How does a binder grip a site where a small nonpolar patch lies among charged side chains? The target here, a sugar ABC transporter ATPase from Paraburkholderia (possibly a single domain of it), offers a helix bearing alanine, valine and tyrosine amid glutamates and arginines, with a strand nearby. Covering nonpolar surface is generally favorable, but polar groups that lose their water need new partners.

Target sequence: MIYASSARSASSIANCLEGRLPRVHTSRDGNTTELSVGSRPDESYFVTLTPNGHGSVIRVTHGASASNDPPEEELRYAVARCTT

Starting nanobody (VHH): QVQLVESGGGMVQPGGSLRLSCAASGFTSDNDMDSWVRRAPGKGPEWVSDIRIRTGTIYYADSVKGRFTISRDNAKNTLYLQMNSLKPEDTALYYCVKITINEYGVTHSWGQGTQVTVSS

The predicted pose of the binder on its target:
């Protein structure tokens, strides 16, 4: 699981992740933006973006299937870049 | 804790060159990523370039590709940005950012910035 906080808005972070990660699907539920990463129904990761002040909190969890596509290292770098 | 000090900024004419340095003190992990980010007057931060420490993998923003070169001297724990063919729109406060990636997640350490001014 990855945790990060960022001064960037959830929409800015989501757009960045969509451009750097494969097979991203974005949905909104209230103030929360959720991105799934990977092919349905075996998405490897779920990214949750929650507003916090003028920025966002980012949480990443593994999907239920143990699939690692893209590799977890690539996910970590994408999150690192998109939260800067 | 990591401390970052940028240097090498200054005034230059369009078409000129500058080399920025960022000296890091403290621990650097192979999993870290070093980054240059710039902030033009009245604007938010704009990502410029990344380098992954372990692999040396490099990325550039489209606006600087072919003109800027990021590099690292691992022995000196120093990050560089060679800026060629500078344009007025490159005027900004340039920050180095160390992005630490570990089991607790992602954290960002910022320098105080070095000013680059490109004017005719």
């Amino acid at each position: 699981m990855i945790y990060a906080s960022s001064a960037r808005s959830a929409s800015s972070i989501a757009n960045c992740l969509e451009g750097r990660l494969p097979r991203v699907h974005t949905s909104r539920d209230g103030n929360t933006t959720e991105l799934s990463v990977g092919s349905r129904p075996d998405e490897s990761y779920f990214v949750t973006l929650t507003p916090n002040g003028h920025g966002s909190v980012i949480r990443v969890t593994h999907g239920a299937s143990a699939s690692n596509d893209p590799p977890e290292e690539e996910l970590r770098y994408a999150v690192a870049r998109c939260t800067t | 804790q990591v401390q970052l000090v940028e240097s090498g900024g200054g005034m230059v004419q369009p078409g000129g060159s500058l080399r920025l340095s960022c000296a890091a003190s403290g621990f650097t992990s192979d999993n870290d990523m070093d980054s240059w980010v710039r902030r033009a007057p009245g604007k938010g931060p704009e990502w410029v370039s990344d380098i992954r420490i372990r692999t040396g993998t490099i990325y550039y923003a489209d606006s600087v590709k072919g003109r800027f070169t990021i590099s690292r001297d691992n022995a000196k724990n120093t990050l560089y940005l060679q800026m060629n063919s500078l344009k007025p729109e490159d005027t900004a406060l340039y920050y180095c950012v160390k992005i630490t990636i570990n089991e607790y997640g992602v954290t960002h350490s910022w320098g105080q910035g070095t000013q680059v001014t490109v004017s005719s």

Residues are numbered sequentially along each chain, not by an antibody scheme, and CDR1 to CDR3 are the nanobody's variable loops. All structures and effects on binding are computed from a model's view of the interface, not measured. Each mutant is compared with the incumbent, the best design so far.

## Serine at 102

Asn102, in the binder's CDR3, only grazes target Arg76. What does serine in place of Asn102 do?

The mutant scores level with the incumbent and is set aside. Ser102 hydrogen-bonds to target Arg76 through its backbone, with no evident benefit.

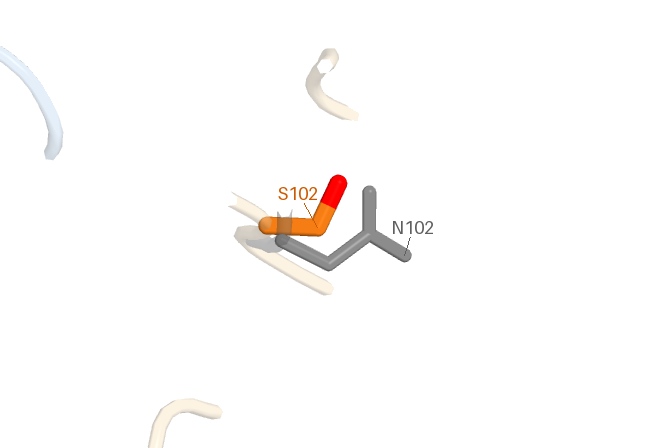
Serine in place of Asn102, with the old side chain gray and the new one orange; target residues, blue in these close-ups, are here too distant to draw. Dashes in these pictures mark polar contacts in a single prediction; some don't hold up in repeat predictions, and the text doesn't count them.

## Tryptophan at 33

Met33 of CDR1 rests against target Tyr77, Ala80 and Arg81. How does tryptophan in place of Met33 fare?

It is predicted to impair binding severely, so methionine stays. The mutant cannot be placed reliably on the target, leaving no contacts to interpret. The rigid double ring may simply be too large.

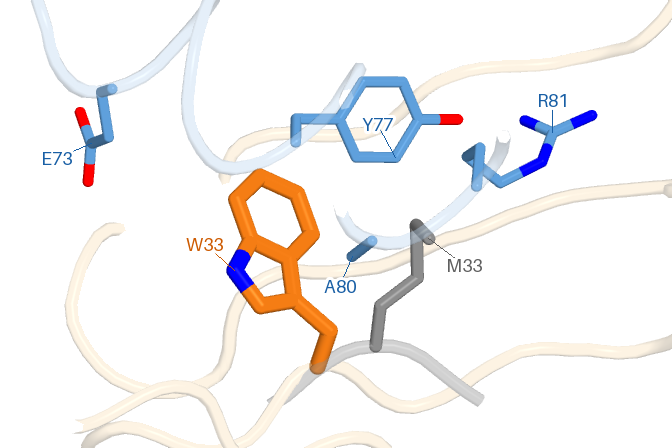
Tryptophan in place of Met33, with target Glu73, Tyr77, Ala80 and Arg81.

## Methionine at 104

Tyr104 of CDR3 brushes target Tyr3. Does methionine in place of Tyr104 matter?

Predicted binding is about the same, and tyrosine is kept. Methionine makes an equally faint contact, suggesting that the ring contributes little.

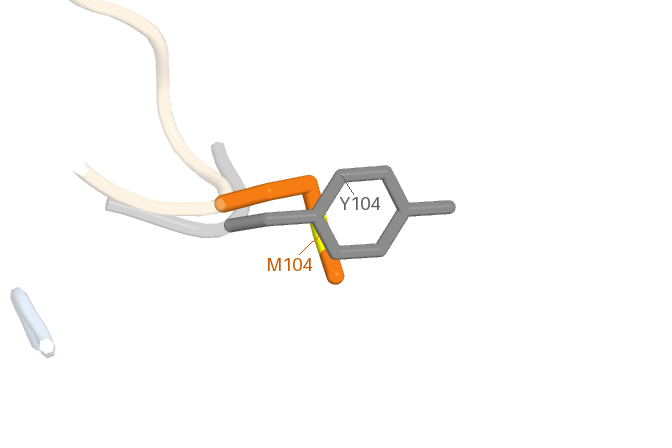
Methionine in place of Tyr104, with no target residue near enough to draw.

## Isoleucine at 106

Val106 of CDR3 touches target Ala80 and shares a backbone hydrogen bond with target Tyr3. What follows from isoleucine in place of Val106?

The substitution is expected to help, and this mutant becomes the incumbent. Ile106 keeps both contacts and also reaches target Ile2 and Val79. Its extra carbon probably fills nonpolar space between strand and helix.

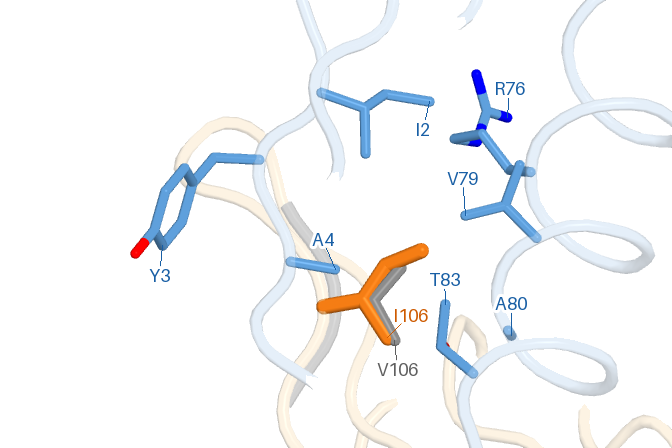
Isoleucine in place of Val106, with target residues including Ile2, Tyr3, Val79 and Ala80.

## Asparagine at 54

Arg54 of CDR2 forms a salt bridge with target Glu73. What happens with asparagine in place of Arg54?

The mutant scores about even, and arginine remains. Asn54 has no lasting target contact, and binder Ile99 leaves target Ala80. The salt bridge may be worth little because water competes for both charges.

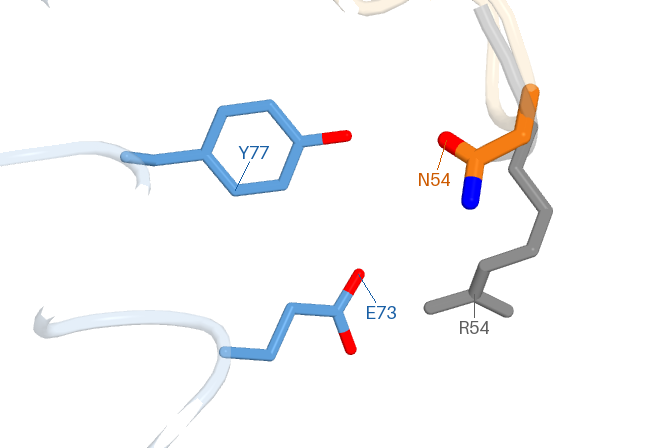
Asparagine in place of Arg54, with target Glu73 and Tyr77.

## Threonine at 105

Gly105 of CDR3 lightly touches target Ile2 and Tyr3. What does threonine in place of Gly105 change?

It is predicted to improve binding greatly and is carried forward. Thr105 itself only skims target Tyr3, but its neighbors gain hydrogen bonds: from the Glu103 backbone to target Arg76, and between the backbones of Tyr104 and target Tyr3. Threonine is less flexible than glycine and favors extended conformations, so it may hold the loop in a shape suited to the target strand.

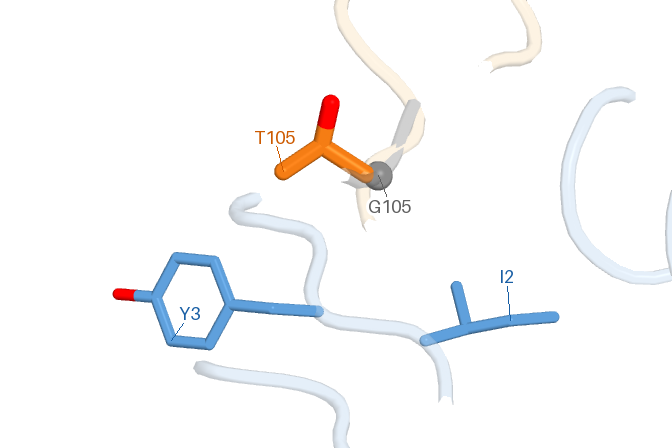
Threonine in place of Gly105, with target Ile2 and Tyr3.

## Isoleucine at 33

Binder Met33 spans target Tyr77, Ala80 and Arg81. How does the similarly sized isoleucine in place of Met33 compare?

It scores far below the incumbent and is dropped. Of those contacts, Ile33 keeps only Tyr77. A branched side chain apparently lacks the reach of slender, flexible methionine.

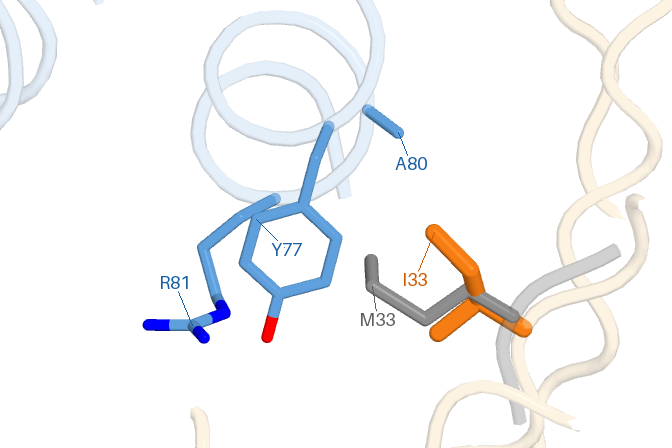
Isoleucine in place of Met33, with target Tyr77, Ala80 and Arg81.

## Glutamine at 106

Binder Ile106 lies against target Ile2, Val79 and Ala80 and pairs with the backbone of target Tyr3. What comes of glutamine in place of Ile106?

It is expected to hurt badly, so isoleucine stays. Gln106 loses Val79, keeps the other contacts and adds hydrogen bonds to the target backbone at Arg76 and Ala80. Binder Asn102 loses the backbone hydrogen bond it makes to target Arg76 in the incumbent. The new bonds probably cannot repay the cost of burying an amide in nonpolar surroundings.

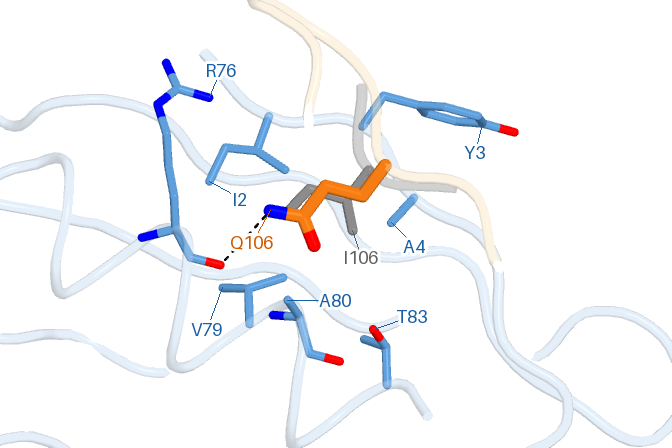
Glutamine in place of Ile106, with target residues including Ile2, Arg76, Val79 and Ala80.

## Arginine at 103

Glu103 of CDR3 hydrogen-bonds through its backbone to target Arg76. What does reversing the charge, with arginine in place of Glu103, do?

Predicted binding hardly moves, and glutamate is retained. Arg103 makes the same backbone bond, which likely explains why the charge matters so little.

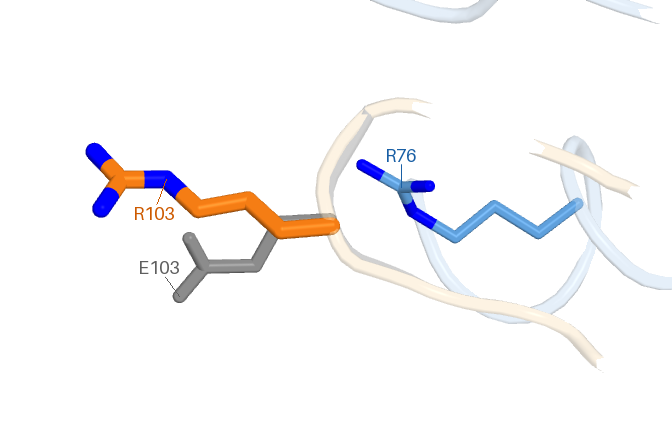
Arginine in place of Glu103, with target Arg76.

## Threonine at 31

Asn31 of CDR1 makes glancing contact with target Tyr77. Does threonine in place of Asn31 make a difference?

The mutant scores alongside the incumbent and is not adopted. Thr31 has no consistent target contact, and binder Ile99 slips off target Ala80. Position 31 appears peripheral.

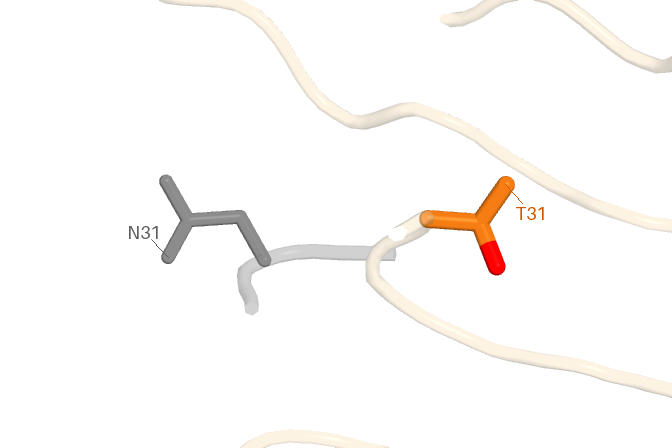
Threonine in place of Asn31, with the old binder overlaid on the new pose and no target residue close enough to draw.

## Leucine at 101

Ile101 of CDR3 sits on target Arg76, Tyr77 and Ala80. How does leucine in place of Ile101 perform?

It is expected to be neutral, and isoleucine stays. Leucine covers the same residues, so the patch seems to accept either isomer.

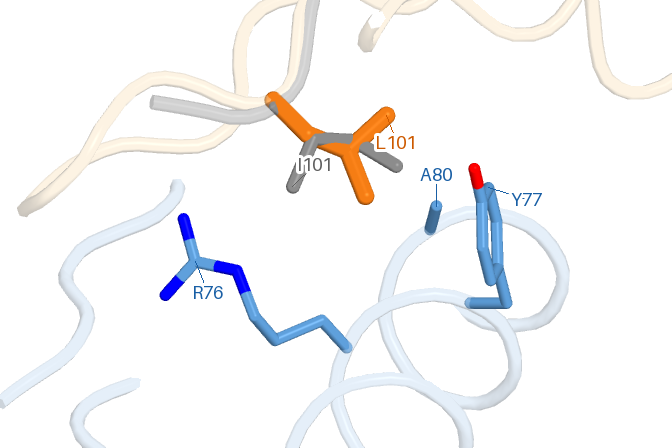
Leucine in place of Ile101, with target Arg76, Tyr77 and Ala80.

## Valine at 99

Ile99 of CDR3 leans on target Ala80. What is the effect of valine in place of Ile99?

The two score about equally, so the incumbent stands. Valine still reaches Ala80, suggesting that the extra carbon is dispensable here.

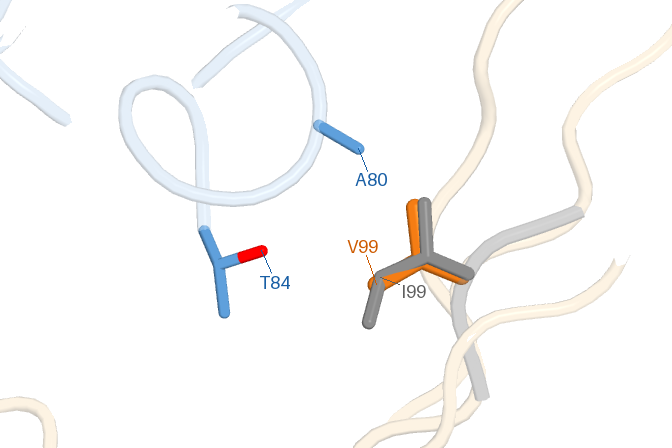
Valine in place of Ile99, with target Ala80 and Thr84.

## Alanine at 58

Ile58 of CDR2 has no persistent contact with the target. Does alanine in place of Ile58 matter?

The mutant scores above the incumbent and replaces it. Ala58 has no persistent contact either, so the contacts do not explain the gain.

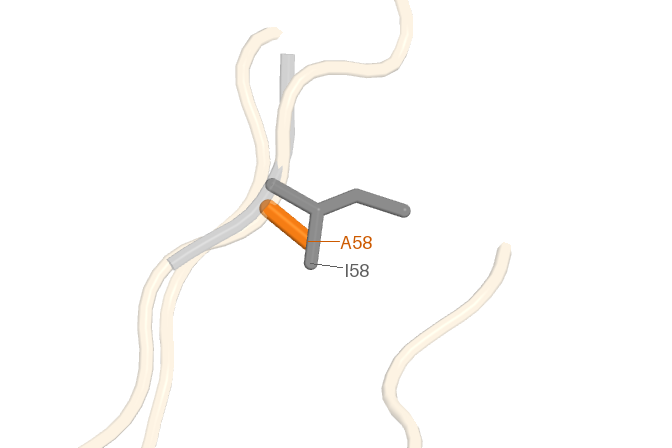
Alanine in place of Ile58, with no target residue near enough to draw.

## Proline at 101

Binder Ile101 covers target Arg76, Tyr77 and Ala80. What happens with proline in place of Ile101?

It is predicted to impair binding sharply and is discarded. Pro101 touches only target Arg76, and binder Asn102 and Glu103 lose their backbone hydrogen bonds to that residue. The proline ring probably both covers less surface and bends the loop out of position.

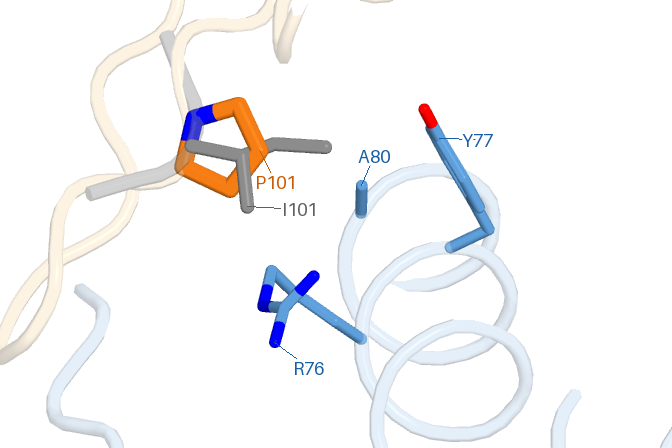
Proline in place of Ile101, with target Arg76, Tyr77 and Ala80.

## Tryptophan at 50

Asp50 of CDR2 forms a salt bridge with target Arg81. How does tryptophan in place of Asp50 fare?

It scores far below the incumbent, so aspartate stays. Trp50 hydrogen-bonds to target Thr84 instead, and other contacts shift. Binder Trp47 moves from target Arg81 to Thr84, binder Val97 and Ile99 lose target Thr84 and Ala80 respectively, and the binder's Asn31 backbone bonds to target Tyr77. Lost charge pairing and added bulk may both contribute; this mutant cannot separate them.

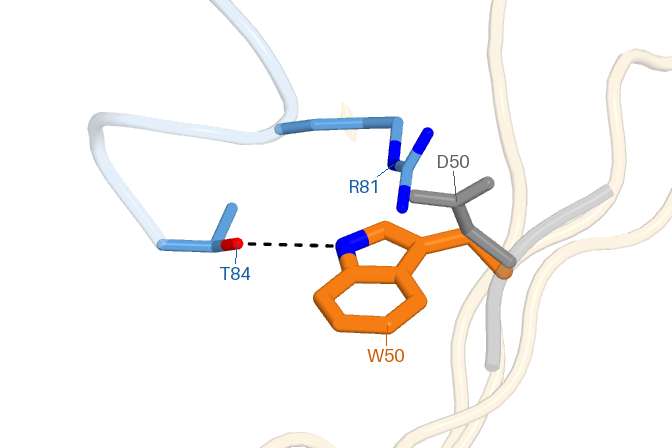
Tryptophan in place of Asp50, with target Arg81 and Thr84.

## Glycine at 102

The backbone of binder Asn102 hydrogen-bonds to target Arg76. What does glycine in place of Asn102 do?

Predicted binding is essentially unchanged, and asparagine is kept. Glycine preserves the bond, which, together with the serine result, suggests that this side chain does little.

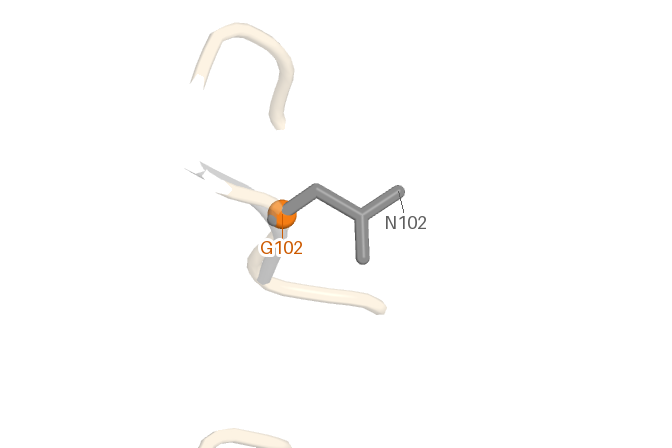
Glycine in place of Asn102, with no target residue close enough to draw.

## Leucine at 108

His108 of CDR3 lies against target Thr83 and Thr84 and hydrogen-bonds to both. What follows from leucine in place of His108?

It is expected to hurt and is not kept. Leucine touches both threonines but lacks the hydrogen bonds, a likely reason for the decline. Binder Val97 and Trp110 also lose target Thr84, although binder Ile99 gains it.

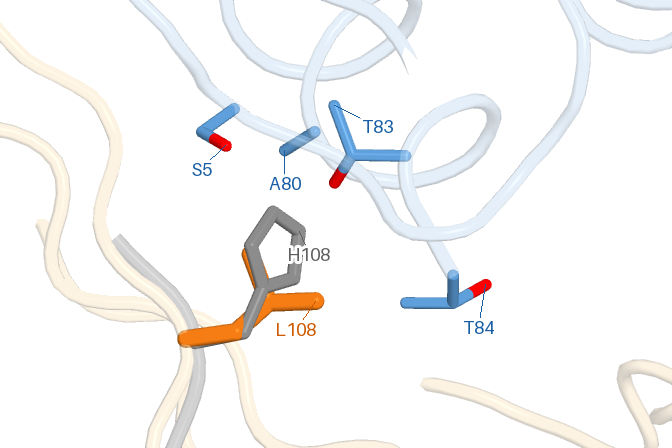
Leucine in place of His108, with target Ser5, Ala80, Thr83 and Thr84.

## Valine at 108

With binder His108 touching and hydrogen-bonding to target Thr83 and Thr84, how does valine in place of His108 compare?

It is predicted to impair binding greatly, and histidine remains. Val108 reaches only target Thr84, while binder Tyr59 loses target Arg81 and binder Val97 loses Thr84. Valine is nonpolar like leucine but shorter, which may explain its larger penalty.

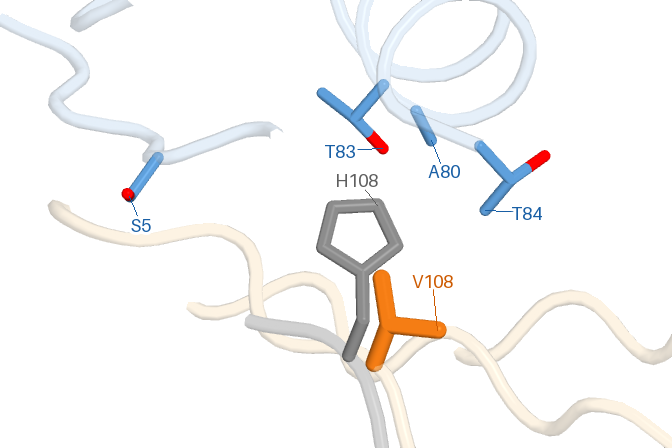
Valine in place of His108, with target Ser5, Ala80, Thr83 and Thr84.

## What the predictions favor

The best design carries isoleucine in place of Val106, threonine in place of Gly105 and alanine in place of Ile58. It scores far above the start, and its interface is modelled with confidence.

Final sequence: QVQLVESGGGMVQPGGSLRLSCAASGFTSDNDMDSWVRRAPGKGPEWVSDIRIRTGTAYYADSVKGRFTISRDNAKNTLYLQMNSLKPEDTALYYCVKITINEYTITHSWGQGTQVTVSS

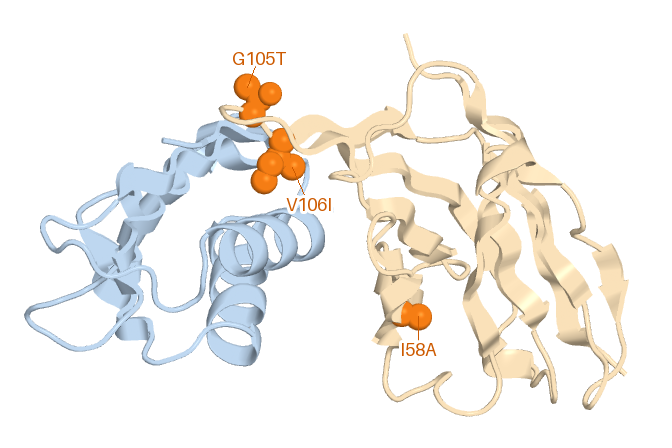
The final complex, with the target pale blue, the binder pale orange and the side chains that differ from the start as orange spheres.

The predictions favor nonpolar side chains of suitable reach around target Ala80. On the binder, that means methionine at 33, isoleucine or leucine at 101, and isoleucine at 106, which extends to target Ile2 and Val79. Beside this patch they favor matched polar partners: binder Asp50 for target Arg81, and binder His108 for target Thr83 and Thr84. Binder Arg52 also pairs with target Glu74, though its importance is untested.

They also favor a CDR3 whose backbone can bond to target Tyr3 and Arg76, apparently aided by threonine at 105. Alanine is preferred to isoleucine at binder position 58 for reasons unknown, while positions 31, 54, 99 and 102 to 104 tolerate the substitutions tried.

The binder changes to avoid, on these predictions, are a bulky or branched residue at 33, a large neutral one at 50, proline at 101, a return to glycine at 105, a polar side chain at 106 and a nonpolar one, especially a short one, at 108.